# Fitting a nanobody to a NarL/FixJ response regulator

A protein surface that mixes oily and charged side chains sets a binder two tasks: shield the oily groups from water, and avoid burying charges without partners. The target here, a DNA-binding response regulator of the NarL/FixJ family from Streptomycetaceae, offers such a surface, built mostly from helices.

Target sequence: MTDETTLTVHGERELAARTARLFGETRREFFCAANDLRTWYGFRGAPGRFGDAGAGEHGNEGAGLGAGEGLHARGEIVRRLRARVAGGVTVRKLYTPAVLADEQQRLHLFDVASAGGLVRVRAATLPQEAIVIDRRVMIVAGRHGARGRAFTITTAPALVEGVHALMRATWDAGVPFADYLAREDSGLDAQALAVLRALAAGLTDAAGARRVGMSVRTYRRRVAELMSVLEAGSRFQAGVNASRRGLTGA

Starting nanobody (VHH): QLQLVESGGGLVQPGGSLRLSCEASGFTIRYRRMLWYRQAPGKQRELVAFILSSGSTIYADSVKGRFTISRDNAKNTVYLQMNSLRPEDTAIYYCVTYGRKGEQFEGYWGKGTPVTVSS

The two are predicted to dock like this:
Amino acid sequence: MTDETTLTVHGERELAARTARLFGETRREFFCAANDLRTWYGFRGAPGRFGDAGAGEHGNEGAGLGAGEGLHARGEIVRRLRARVAGGVTVRKLYTPAVLADEQQRLHLFDVASAGGLVRVRAATLPQEAIVIDRRVMIVAGRHGARGRAFTITTAPALVEGVHALMRATWDAGVPFADYLAREDSGLDAQALAVLRALAAGLTDAAGARRVGMSVRTYRRRVAELMSVLEAGSRFQAGVNASRRGLTGA
Amino acid sequence: QLQLVESGGGLVQPGGSLRLSCEASGFTIRYRRMLWYRQAPGKQRELVAFILSSGSTIYADSVKGRFTISRDNAKNTVYLQMNSLRPEDTAIYYCVTYGRKGEQFEGYWGKGTPVTVSS
């Protein structure tokens, strides 16, 4: 008997039927890569194309929510993810910048990250859209055809390890989604950025306040607020934390 | 000590309006993302609205056009204006912010304010 089993399935219904136990049996790592959320969220009852499955009130638990079915299904995905992370599973999700342009995908990925999922974005083309579970089974997304989208499920060790290694290298070069949120969340106005630059330049409070055009009292208050946001107990730590978040410039 | 206190919930008829408030203490909201979540009976918590420190806003599809999140940094307060309320909006509403913990977030949650929409 060979241990190498490769199976091609068509459409999201067949994929869900063949993989449900695999997802539940995950012990160590669930590693997902896709151009955006649509590749793997196209399962029946999941928010595949955000709003497609939920456009009607199909399958709603009696709440009568139009777009709410999409929201409800997203909440269930996050709940299951949180449970897996609590059980010791590492969940890694790797995407392209396409997820950053879509408001609903950003909302979902924020929830995923908040539930303990690790999310990264890589600007380069992904080598494969795949899910690798426990480094033992792989699901590769294929082309759309007359029978729906093709998916290949394989346990072939050389293929699984090879794709996993490639996904991990791509992941290591990726940018944490949390860094993108911190950049957008920083949303620092010109005054806040000027205060941060004055701190980075090593100016005294009096010199910094003069540079930015505010009273020393106001400047000190803004510095304290920025240090709180940066989760820093000292100005040195604030500089380190700001640099890690990409807030310091040349 | 970081604290978020919600208020403004209550009983309202369908089509009515409510304004939720979330006052923060122990930190400034000026440079933080602020969020509203809700949890209906027997359902999971779900994101309702999200406001960045820049003032940019993001909404769940189910509330878009009906709900408005806003912030008043001087009062250290975030608001959720809820219009055209429906029975399915019945939930406990939570004010939330997150601090970063490596590549993950650590959530700070208020205790919640109940909203009931029924005739």
């Amino acid at each position: 008997m060979t241990d190498e089993t490769t199976l091609t399935v068509h459409g999201e219904r067949e994929l869900a039927a063949r993989t449900a136990r695999l997802f539940g049996e995950t012990r160590r790592e669930f590693f997902c890569a896709a151009n955006d959320l649509r590749t793997w969220y196209g399962f029946r009852g999941a928010p595949g194309r955000f709003g497609d499955a939920g456009a009607g009130e199909h399958g709603n638990e009696g709440a009568g929510l139009g777009a709410g079915e999409g929201l409800h299904a997203r909440g269930e995905i996050v709940r299951r993810l949180r449970a897996r992370v609590a059980g010791g599973v590492t969940v890694r999700k790797l995407y392209t910048p396409a997820v950053l342009a879509d408001e609903q995908q950003r909302l979902h990925l924020f929830d995923v990250a908040s539930a303990g999922g690790l999310v990264r974005v890589r600007a380069a083309t992904l080598p494969q859209e795949a899910i690798v579970i426990d480094r033992r089974v792989m699901i590769v997304a294929g082309r759309h055809g007359a029978r729906g989208r093709a998916f290949t499920i394989t346990t072939a060790p050389a293929l699984v390890e090879g794709v996993h290694a490639l996904m991990r290298a791509t992941w290591d070069a990726g940018v944490p989604f949390a860094d993108y949120l911190a950049r957008e969340d920083s949303g620092l106005d010109a005054q806040a950025l000027a205060v941060l630059r004055a701190l980075a330049a090593g100016l005294t409070d009096a010199a910094g306040a003069r540079r930015v055009g505010m009273s020393v009292r106001t400047y000190r208050r803004r510095v304290a607020e920025l240090m709180s946001v940066l989760e820093a107990g000292s100005r040195f730590q604030a500089g380190v934390n700001a640099s890690r978040r990409g807030l310091t410039g040349a | 000590q970081l604290q978020l206190v919600e208020s403004g919930g209550g009983l309202v008829q369908p089509g009515g309006s409510l304004r939720l408030s979330c006052e923060a203490s122990g930190f400034t909201i000026r440079y933080r993302r602020m969020l509203w979540y809700r949890q209906a009976p027997g359902k999971q918590r779900e994101l309702v609205a999200f406001i960045l420190s820049s003032g940019s806003t993001i909404y769940a599809d189910s509330v878009k056009g009906r709900f408005t999140i806003s912030r008043d940094n001087a009062k250290n307060t975030v608001y959720l204006q809820m219009n055209s309320l429906r029975p399915e909006d019945t939930a406990i509403y939570y004010c939330v912010t997150y601090g970063r913990k490596g590549e993950q977030f650590e959530g700070y949650w208020g205790k919640g304010t109940p909203v009931t929409v029924s005739s």

All structures and binding outcomes here are computational estimates, and none has been measured. Residues are numbered sequentially along each chain, not by an antibody scheme. Mutations always belong to the binder, whose variable loops are CDR1, CDR2 and CDR3. Each round is compared with the best design so far, initially the starting nanobody.

## Round 1

Problem: The starting design has no reliable pose, so its contacts are unknown. Is the binder predicted to attach better after p.Ser53Arg in CDR2?

Solution: No, about as before, so the starting design stays. Arg53 lies against target Asp185 and hydrogen-bonds to it through its own backbone, but repulsion from nearby target Arg245 may cancel any benefit.

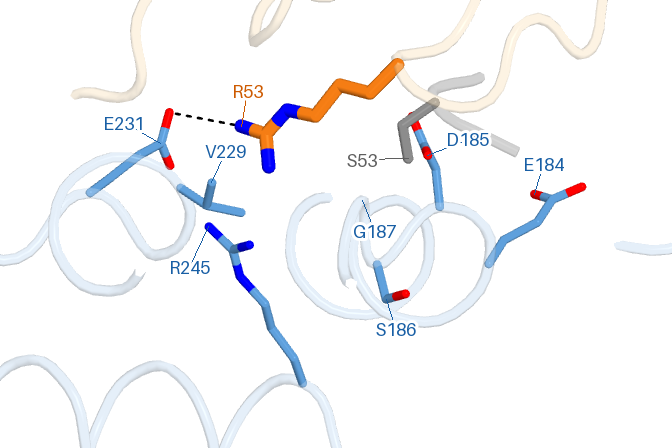
Mutation p.Ser53Arg, with the old side chain gray, the new one orange and target residues, including Asp185 and Arg245, blue. Each close-up shows one of several predicted models, with close polar atoms joined by dashes; the discussion ignores those that don't recur across predictions.

## Round 2

Problem: What is the predicted net effect on binding of p.Arg100His/p.Glu103Tyr, which replaces two charged CDR3 residues whose partners are unknown?

Solution: A net loss. The pose remains uncertain, and neither mutation can be blamed separately.

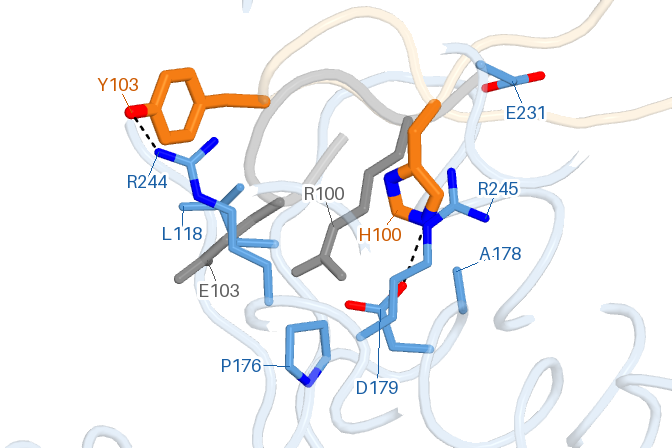
Mutations p.Arg100His/p.Glu103Tyr, with target residues including Pro176, Ala178 and Asp179.

## Round 3

Problem: Binder Arg33 in CDR1 and Tyr98 in CDR3 have no established contacts. Is the p.Arg33Ser/p.Tyr98Ser variant expected to bind worse?

Solution: Yes, worse. Two large side chains shrink together, and no dependable structure shows which matters.

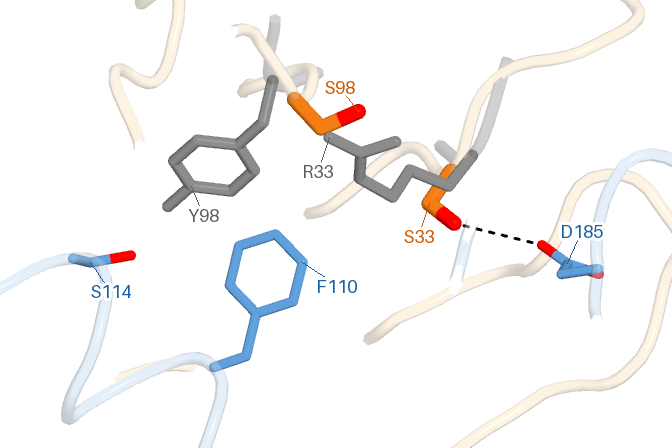
Mutations p.Arg33Ser/p.Tyr98Ser, with target Phe110, Ser114 and Asp185.

## Round 4

Problem: Is the binder predicted to attach better after p.Phe50Leu/p.Glu103Phe, which removes an aromatic ring from CDR2 and adds one to CDR3?

Solution: No, less well. Neither design can be placed reliably, so contacts offer no explanation.

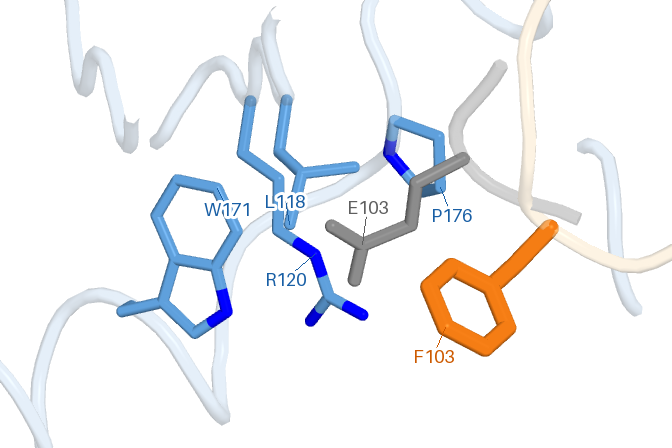
Mutation p.Glu103Phe, with target Leu118, Arg120, Trp171 and Pro176.

## Round 5

Problem: What net effect on binding is computed for p.Arg33Asn alone?

Solution: A net loss. The pose is still unresolved, but this single change suggests that arginine's length or positive charge is useful here.

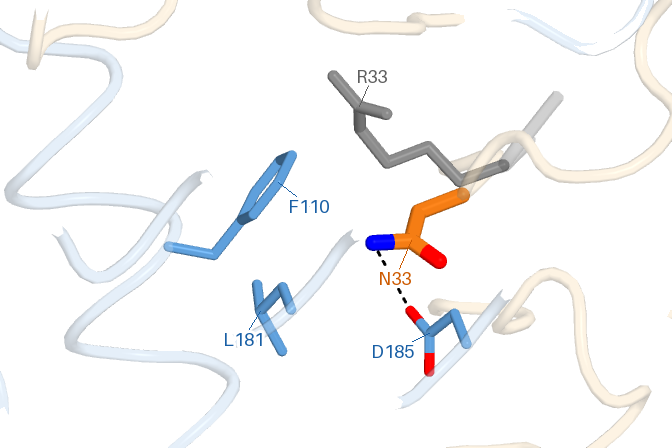
Mutation p.Arg33Asn, with target Phe110, Leu181 and Asp185.

## Round 6

Problem: Is p.Glu103Phe by itself, trading an acid for an oily ring, expected to make binding worse?

Solution: Yes, worse. Glutamate may supply a useful charge, although there is no trustworthy pose to identify its partner.

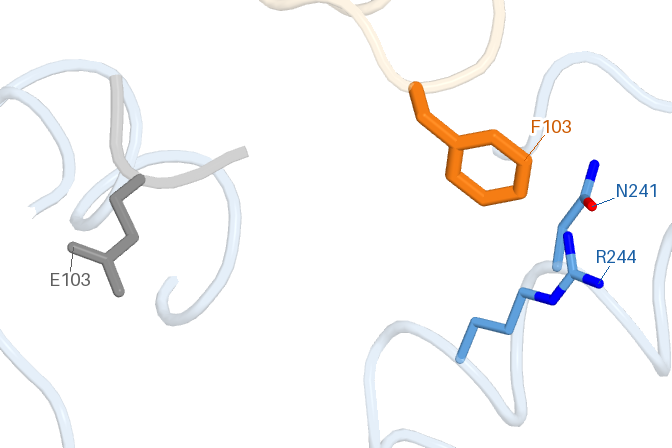
Mutation p.Glu103Phe, with the old binder laid onto the new pose beside target Asn241 and Arg244.

## Round 7

Problem: Does the modelled binder attach better after p.Thr28Asn/p.Ile58Tyr, at CDR1 and CDR2 positions with unknown contacts?

Solution: No, about as before, and the pair is not kept. The pose stays uncertain, and the mutations could be individually neutral or offset each other.

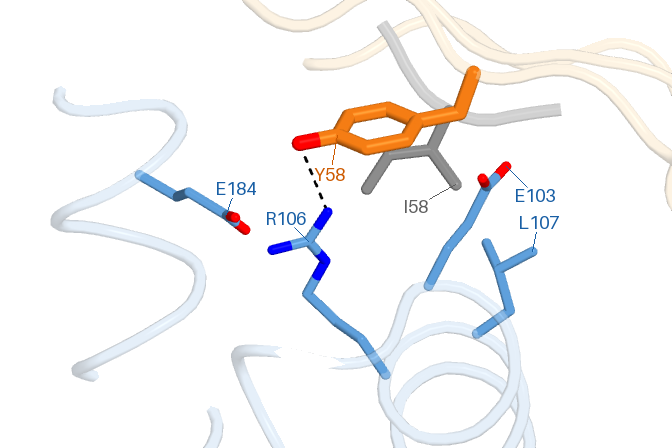
Mutation p.Ile58Tyr, with target Glu103, Arg106, Leu107 and Glu184.

## Round 8

Problem: What is the predicted net effect on binding of p.Arg100Ser, which removes a positive charge from CDR3?

Solution: A net loss. Arginine seems useful at this position, though no reliable contacts show why.

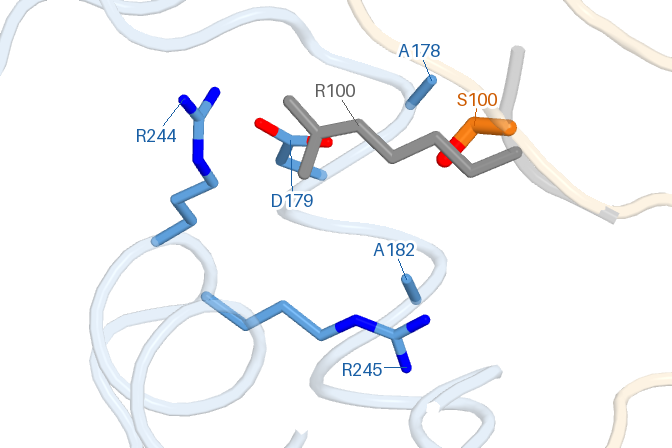
Mutation p.Arg100Ser, with target residues including Ala178, Asp179 and Ala182.

## Round 9

Problem: Is p.Tyr59Arg/p.Glu103Gly, which adds a positive charge to CDR2 and removes a negative one from CDR3, expected to make binding worse?

Solution: Yes, worse, again without an interpretable pose. Every variant replacing binder Glu103 has fallen behind, although only round 6 isolates that position.

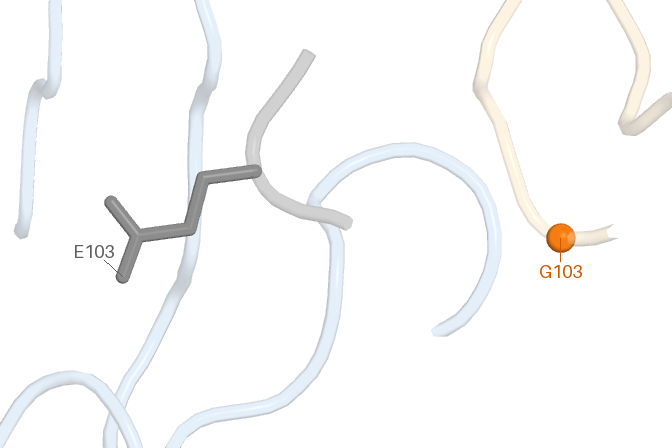
Mutation p.Glu103Gly, with the old binder laid onto the new pose and no target residue close enough to draw.

## Round 10

Problem: Binder Phe105 in CDR3 has no established partners. Is attachment predicted to improve after p.Phe105Leu?

Solution: Yes, and this variant becomes the best design so far. Leu105 nestles against target Phe110, Ala113, Ser114 and Leu181 in a now credible pose. A smaller, branched hydrocarbon probably fits this largely nonpolar patch more easily than a rigid ring.

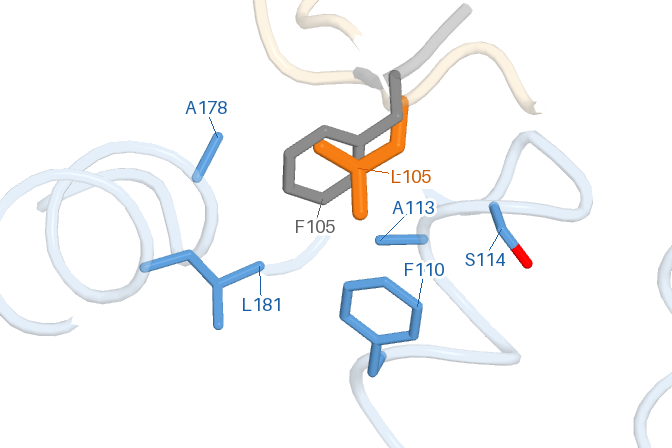
Mutation p.Phe105Leu, with target Phe110, Ala113, Ser114, Ala178 and Leu181.

## Round 11

Problem: Binder Ser56 in CDR2 makes no lasting contact, while Tyr98 rests on target Phe110 and Ser114. What net effect on binding is computed for p.Ser56Arg/p.Tyr98Ser?

Solution: A net gain, and both mutations are carried forward. Arg56 forms a salt bridge with target Glu184, despite lying near target Arg106, and Ser98 still touches Phe110. Binder Leu47 now meets Phe110 too, and the backbone of binder Asp61 hydrogen-bonds to target Gln104. The new charge pair, reduced crowding or both could explain the gain.

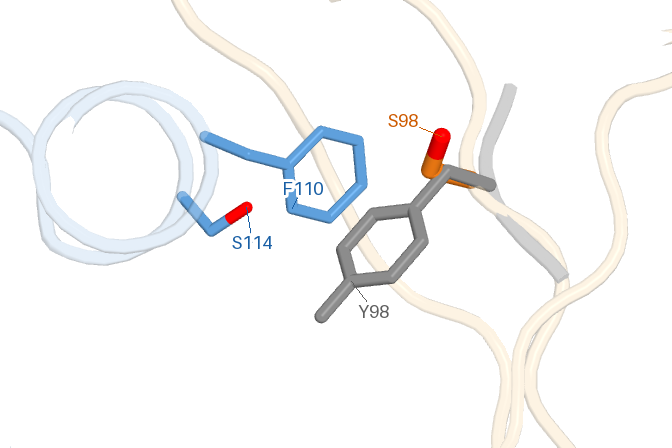
Mutation p.Tyr98Ser, with target Phe110 and Ser114.

## Round 12

Problem: Binder Tyr31 in CDR1 touches target Leu188, Ala192, Glu225, Leu226 and Val229. Binder Gln104 in CDR3 contacts target Leu118 and hydrogen-bonds to the backbone of target Gly116. Is the p.Tyr31Phe/p.Gln104Arg variant expected to bind worse?

Solution: No, about equally, and it is not kept. Arg104 preserves glutamine's contacts, while Phe31 lies against target Val229, Glu231 and Arg245. Nearby contacts rearrange, with binder Thr28 leaving target Glu225 and binder Arg30 escaping the like charge of target Arg222. Gains and losses may balance.

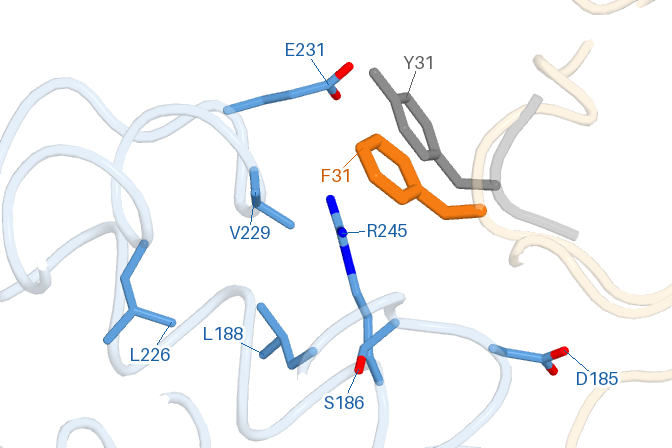
Mutation p.Tyr31Phe, with target residues including Val229, Glu231 and Arg245.

## Round 13

Problem: Binder Arg33 lies against target Phe110 and Leu181 and forms a salt bridge with target Asp185. Is the binder predicted to attach better after p.Arg33Ser?

Solution: No, far less well. Ser33 holds no steady contact, and the contacts gained by binder Leu47, Arg56 and Asp61 in round 11, with target Phe110, Glu184 and Gln104, disappear. Arginine probably anchors this region through reach and charge, consistent with asparagine's poorer result in round 5.

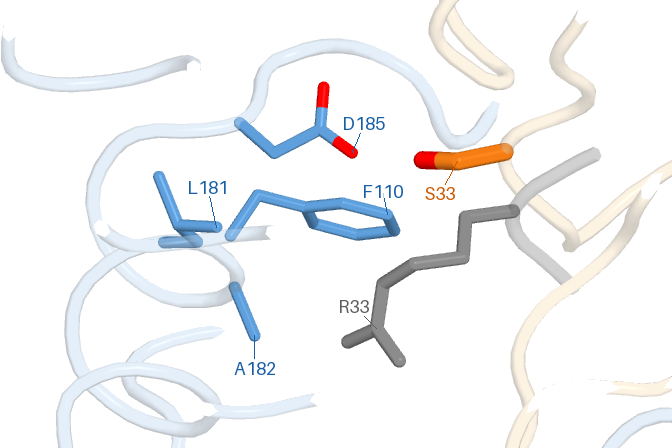
Mutation p.Arg33Ser, with target Phe110, Leu181, Ala182 and Asp185.

## Round 14

Problem: Binder Ser98 touches target Phe110. What is the predicted net effect on binding of restoring tyrosine with p.Ser98Tyr?

Solution: A net loss. Tyr98 keeps that contact and adds a hydrogen bond to target Ser114, but binder Leu47, Ser54 and Arg56 lose their interactions with target Phe110, Gly187 and Glu184, respectively. The ring may prevent the wider interface from settling. This reversal isolates a benefit of serine in this design, and suggests that round 3 suffers from losing Arg33.

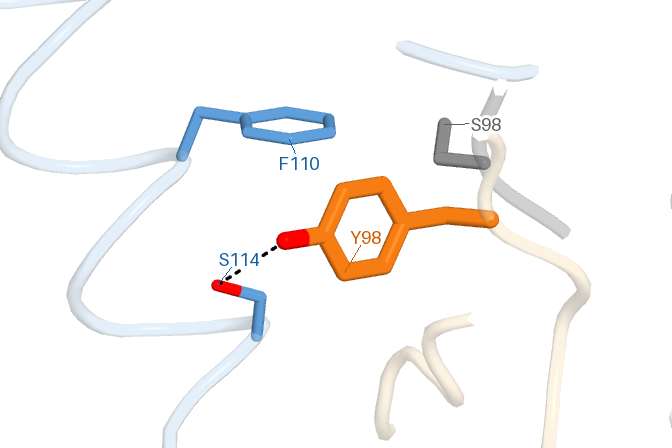
Mutation p.Ser98Tyr, with target Phe110 and Ser114.

## Round 15

Problem: Binder Tyr31 covers the patch around target Leu188 and Val229, and binder Ser53 hydrogen-bonds to the backbone of target Asp185. Is the p.Tyr31Arg/p.Ser53Gly variant expected to bind worse?

Solution: No, better, and both mutations are kept. Arg31 only grazes Val229, while Gly53 bonds to Asp185 through its own backbone. Binder Ser54 leaves target Gly187 and gains hydrogen bonds to the backbones of target Glu184 and Asp185, and binder Glu46 reaches target Leu71. Glycine's flexibility may help CDR2 settle, or releasing the tyrosine patch may reseat the binder; the two effects cannot be separated.

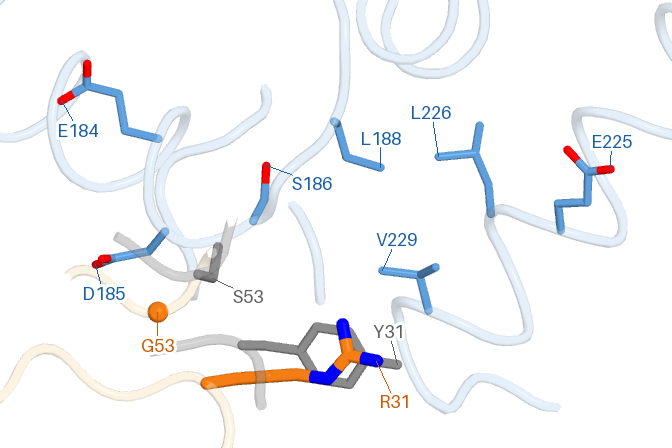
Mutations p.Tyr31Arg/p.Ser53Gly, with target residues including Glu184, Asp185, Leu188 and Val229.

## Round 16

Problem: Binder Leu35 in CDR1 touches target Phe110, and the backbone of binder Gly53 bonds to target Asp185. Does the modelled binder attach better after p.Leu35Met/p.Gly53Lys?

Solution: No, far less well. Met35 still meets Phe110, but Lys53 rests on Asp185 without the hydrogen bond or a salt bridge. Binder Arg33 leaves target Leu181, and binder Gln44 and Ser54 lose hydrogen bonds to target Glu76 and Glu184. Lysine may disturb the loop's fit, yet arginine there is tolerated in the starting design, so methionine could also be responsible.

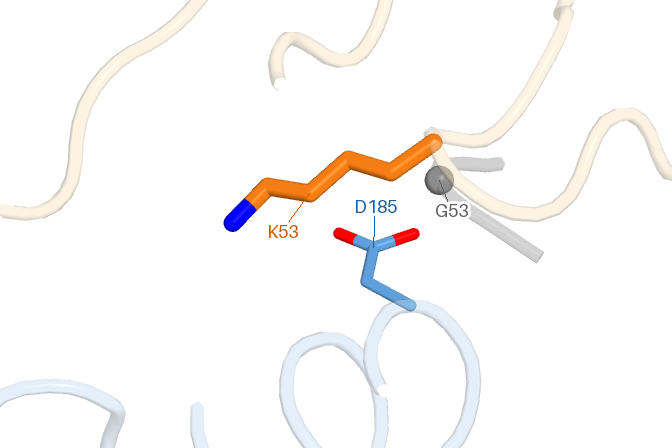
Mutation p.Gly53Lys, with target Asp185.

## Round 17

Problem: Binder Ile58 sits against target Glu103 and Leu107. What net effect on binding is computed for p.Ile58Trp?

Solution: A large net loss. Trp58 hydrogen-bonds to target Glu103 but leaves Leu107, and the pose shifts. Binder Arg33 gains a salt bridge with target Glu184, while binder Gln44, Leu47 and Gly53 lose interactions with target Arg79, Phe110 and Asp185. The double ring probably displaces the binder, whereas the smaller tyrosine appears tolerated in round 7, albeit alongside another mutation and in an uncertain pose.

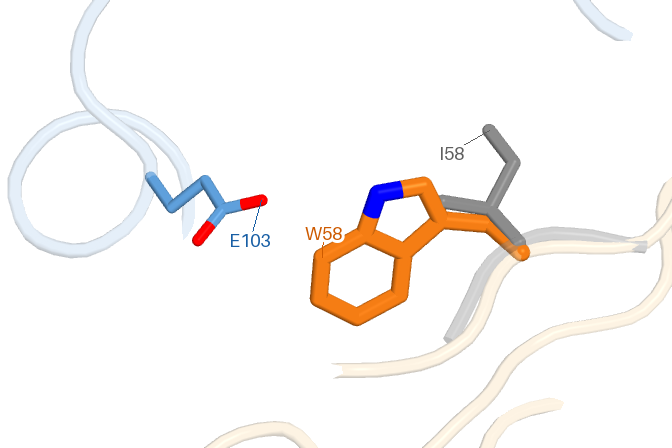
Mutation p.Ile58Trp, with the old binder laid onto the new pose beside target Glu103.

## What the predictions favor

The best design overall comes from round 15 and carries p.Tyr31Arg/p.Ser53Gly/p.Ser56Arg/p.Tyr98Ser/p.Phe105Leu. Its predicted binding is far better than the starting design's, and its interface is modelled with confidence.

Final sequence: QLQLVESGGGLVQPGGSLRLSCEASGFTIRRRRMLWYRQAPGKQRELVAFILGSGRTIYADSVKGRFTISRDNAKNTVYLQMNSLRPEDTAIYYCVTSGRKGEQLEGYWGKGTPVTVSS

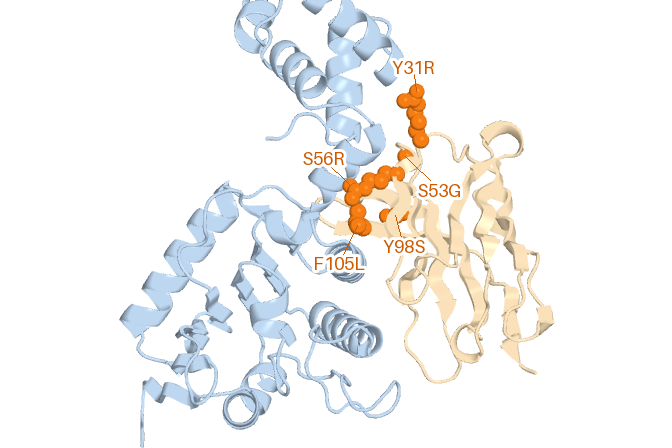
The final complex, with the target pale blue, the binder pale orange and side chains that differ from the start as orange spheres.

The predictions favor a closely fitted nonpolar cluster around target Phe110, supplied by binder Leu35, Leu47, Phe50 and Leu105, with a small serine at position 98. Complementary charges surround it: binder Arg33 pairs with target Asp185, binder Arg56 with target Glu184, binder Arg100 with target Asp179, and binder Glu103 with target Arg120. Single mutations support keeping Arg33, Arg100 and Glu103, whereas Arg56, Arg31 and Gly53 enter only in pairs.

Hydrogen bonds from binder Gly53 and Ser54 hold CDR2 against target Glu184 and Asp185. The framework also takes part, with binder Tyr37, Gln44, Asp61 and Lys64 meeting target Asp111, Glu76, Gln104 and Glu103, respectively.

On the binder, the predictions discourage shortening Arg33, placing tyrosine at 98, phenylalanine at 105 or tryptophan at 58, and combining Met35 with Lys53. They favor side chains that let the whole interface settle over larger ones that add a local bond at the expense of contacts elsewhere.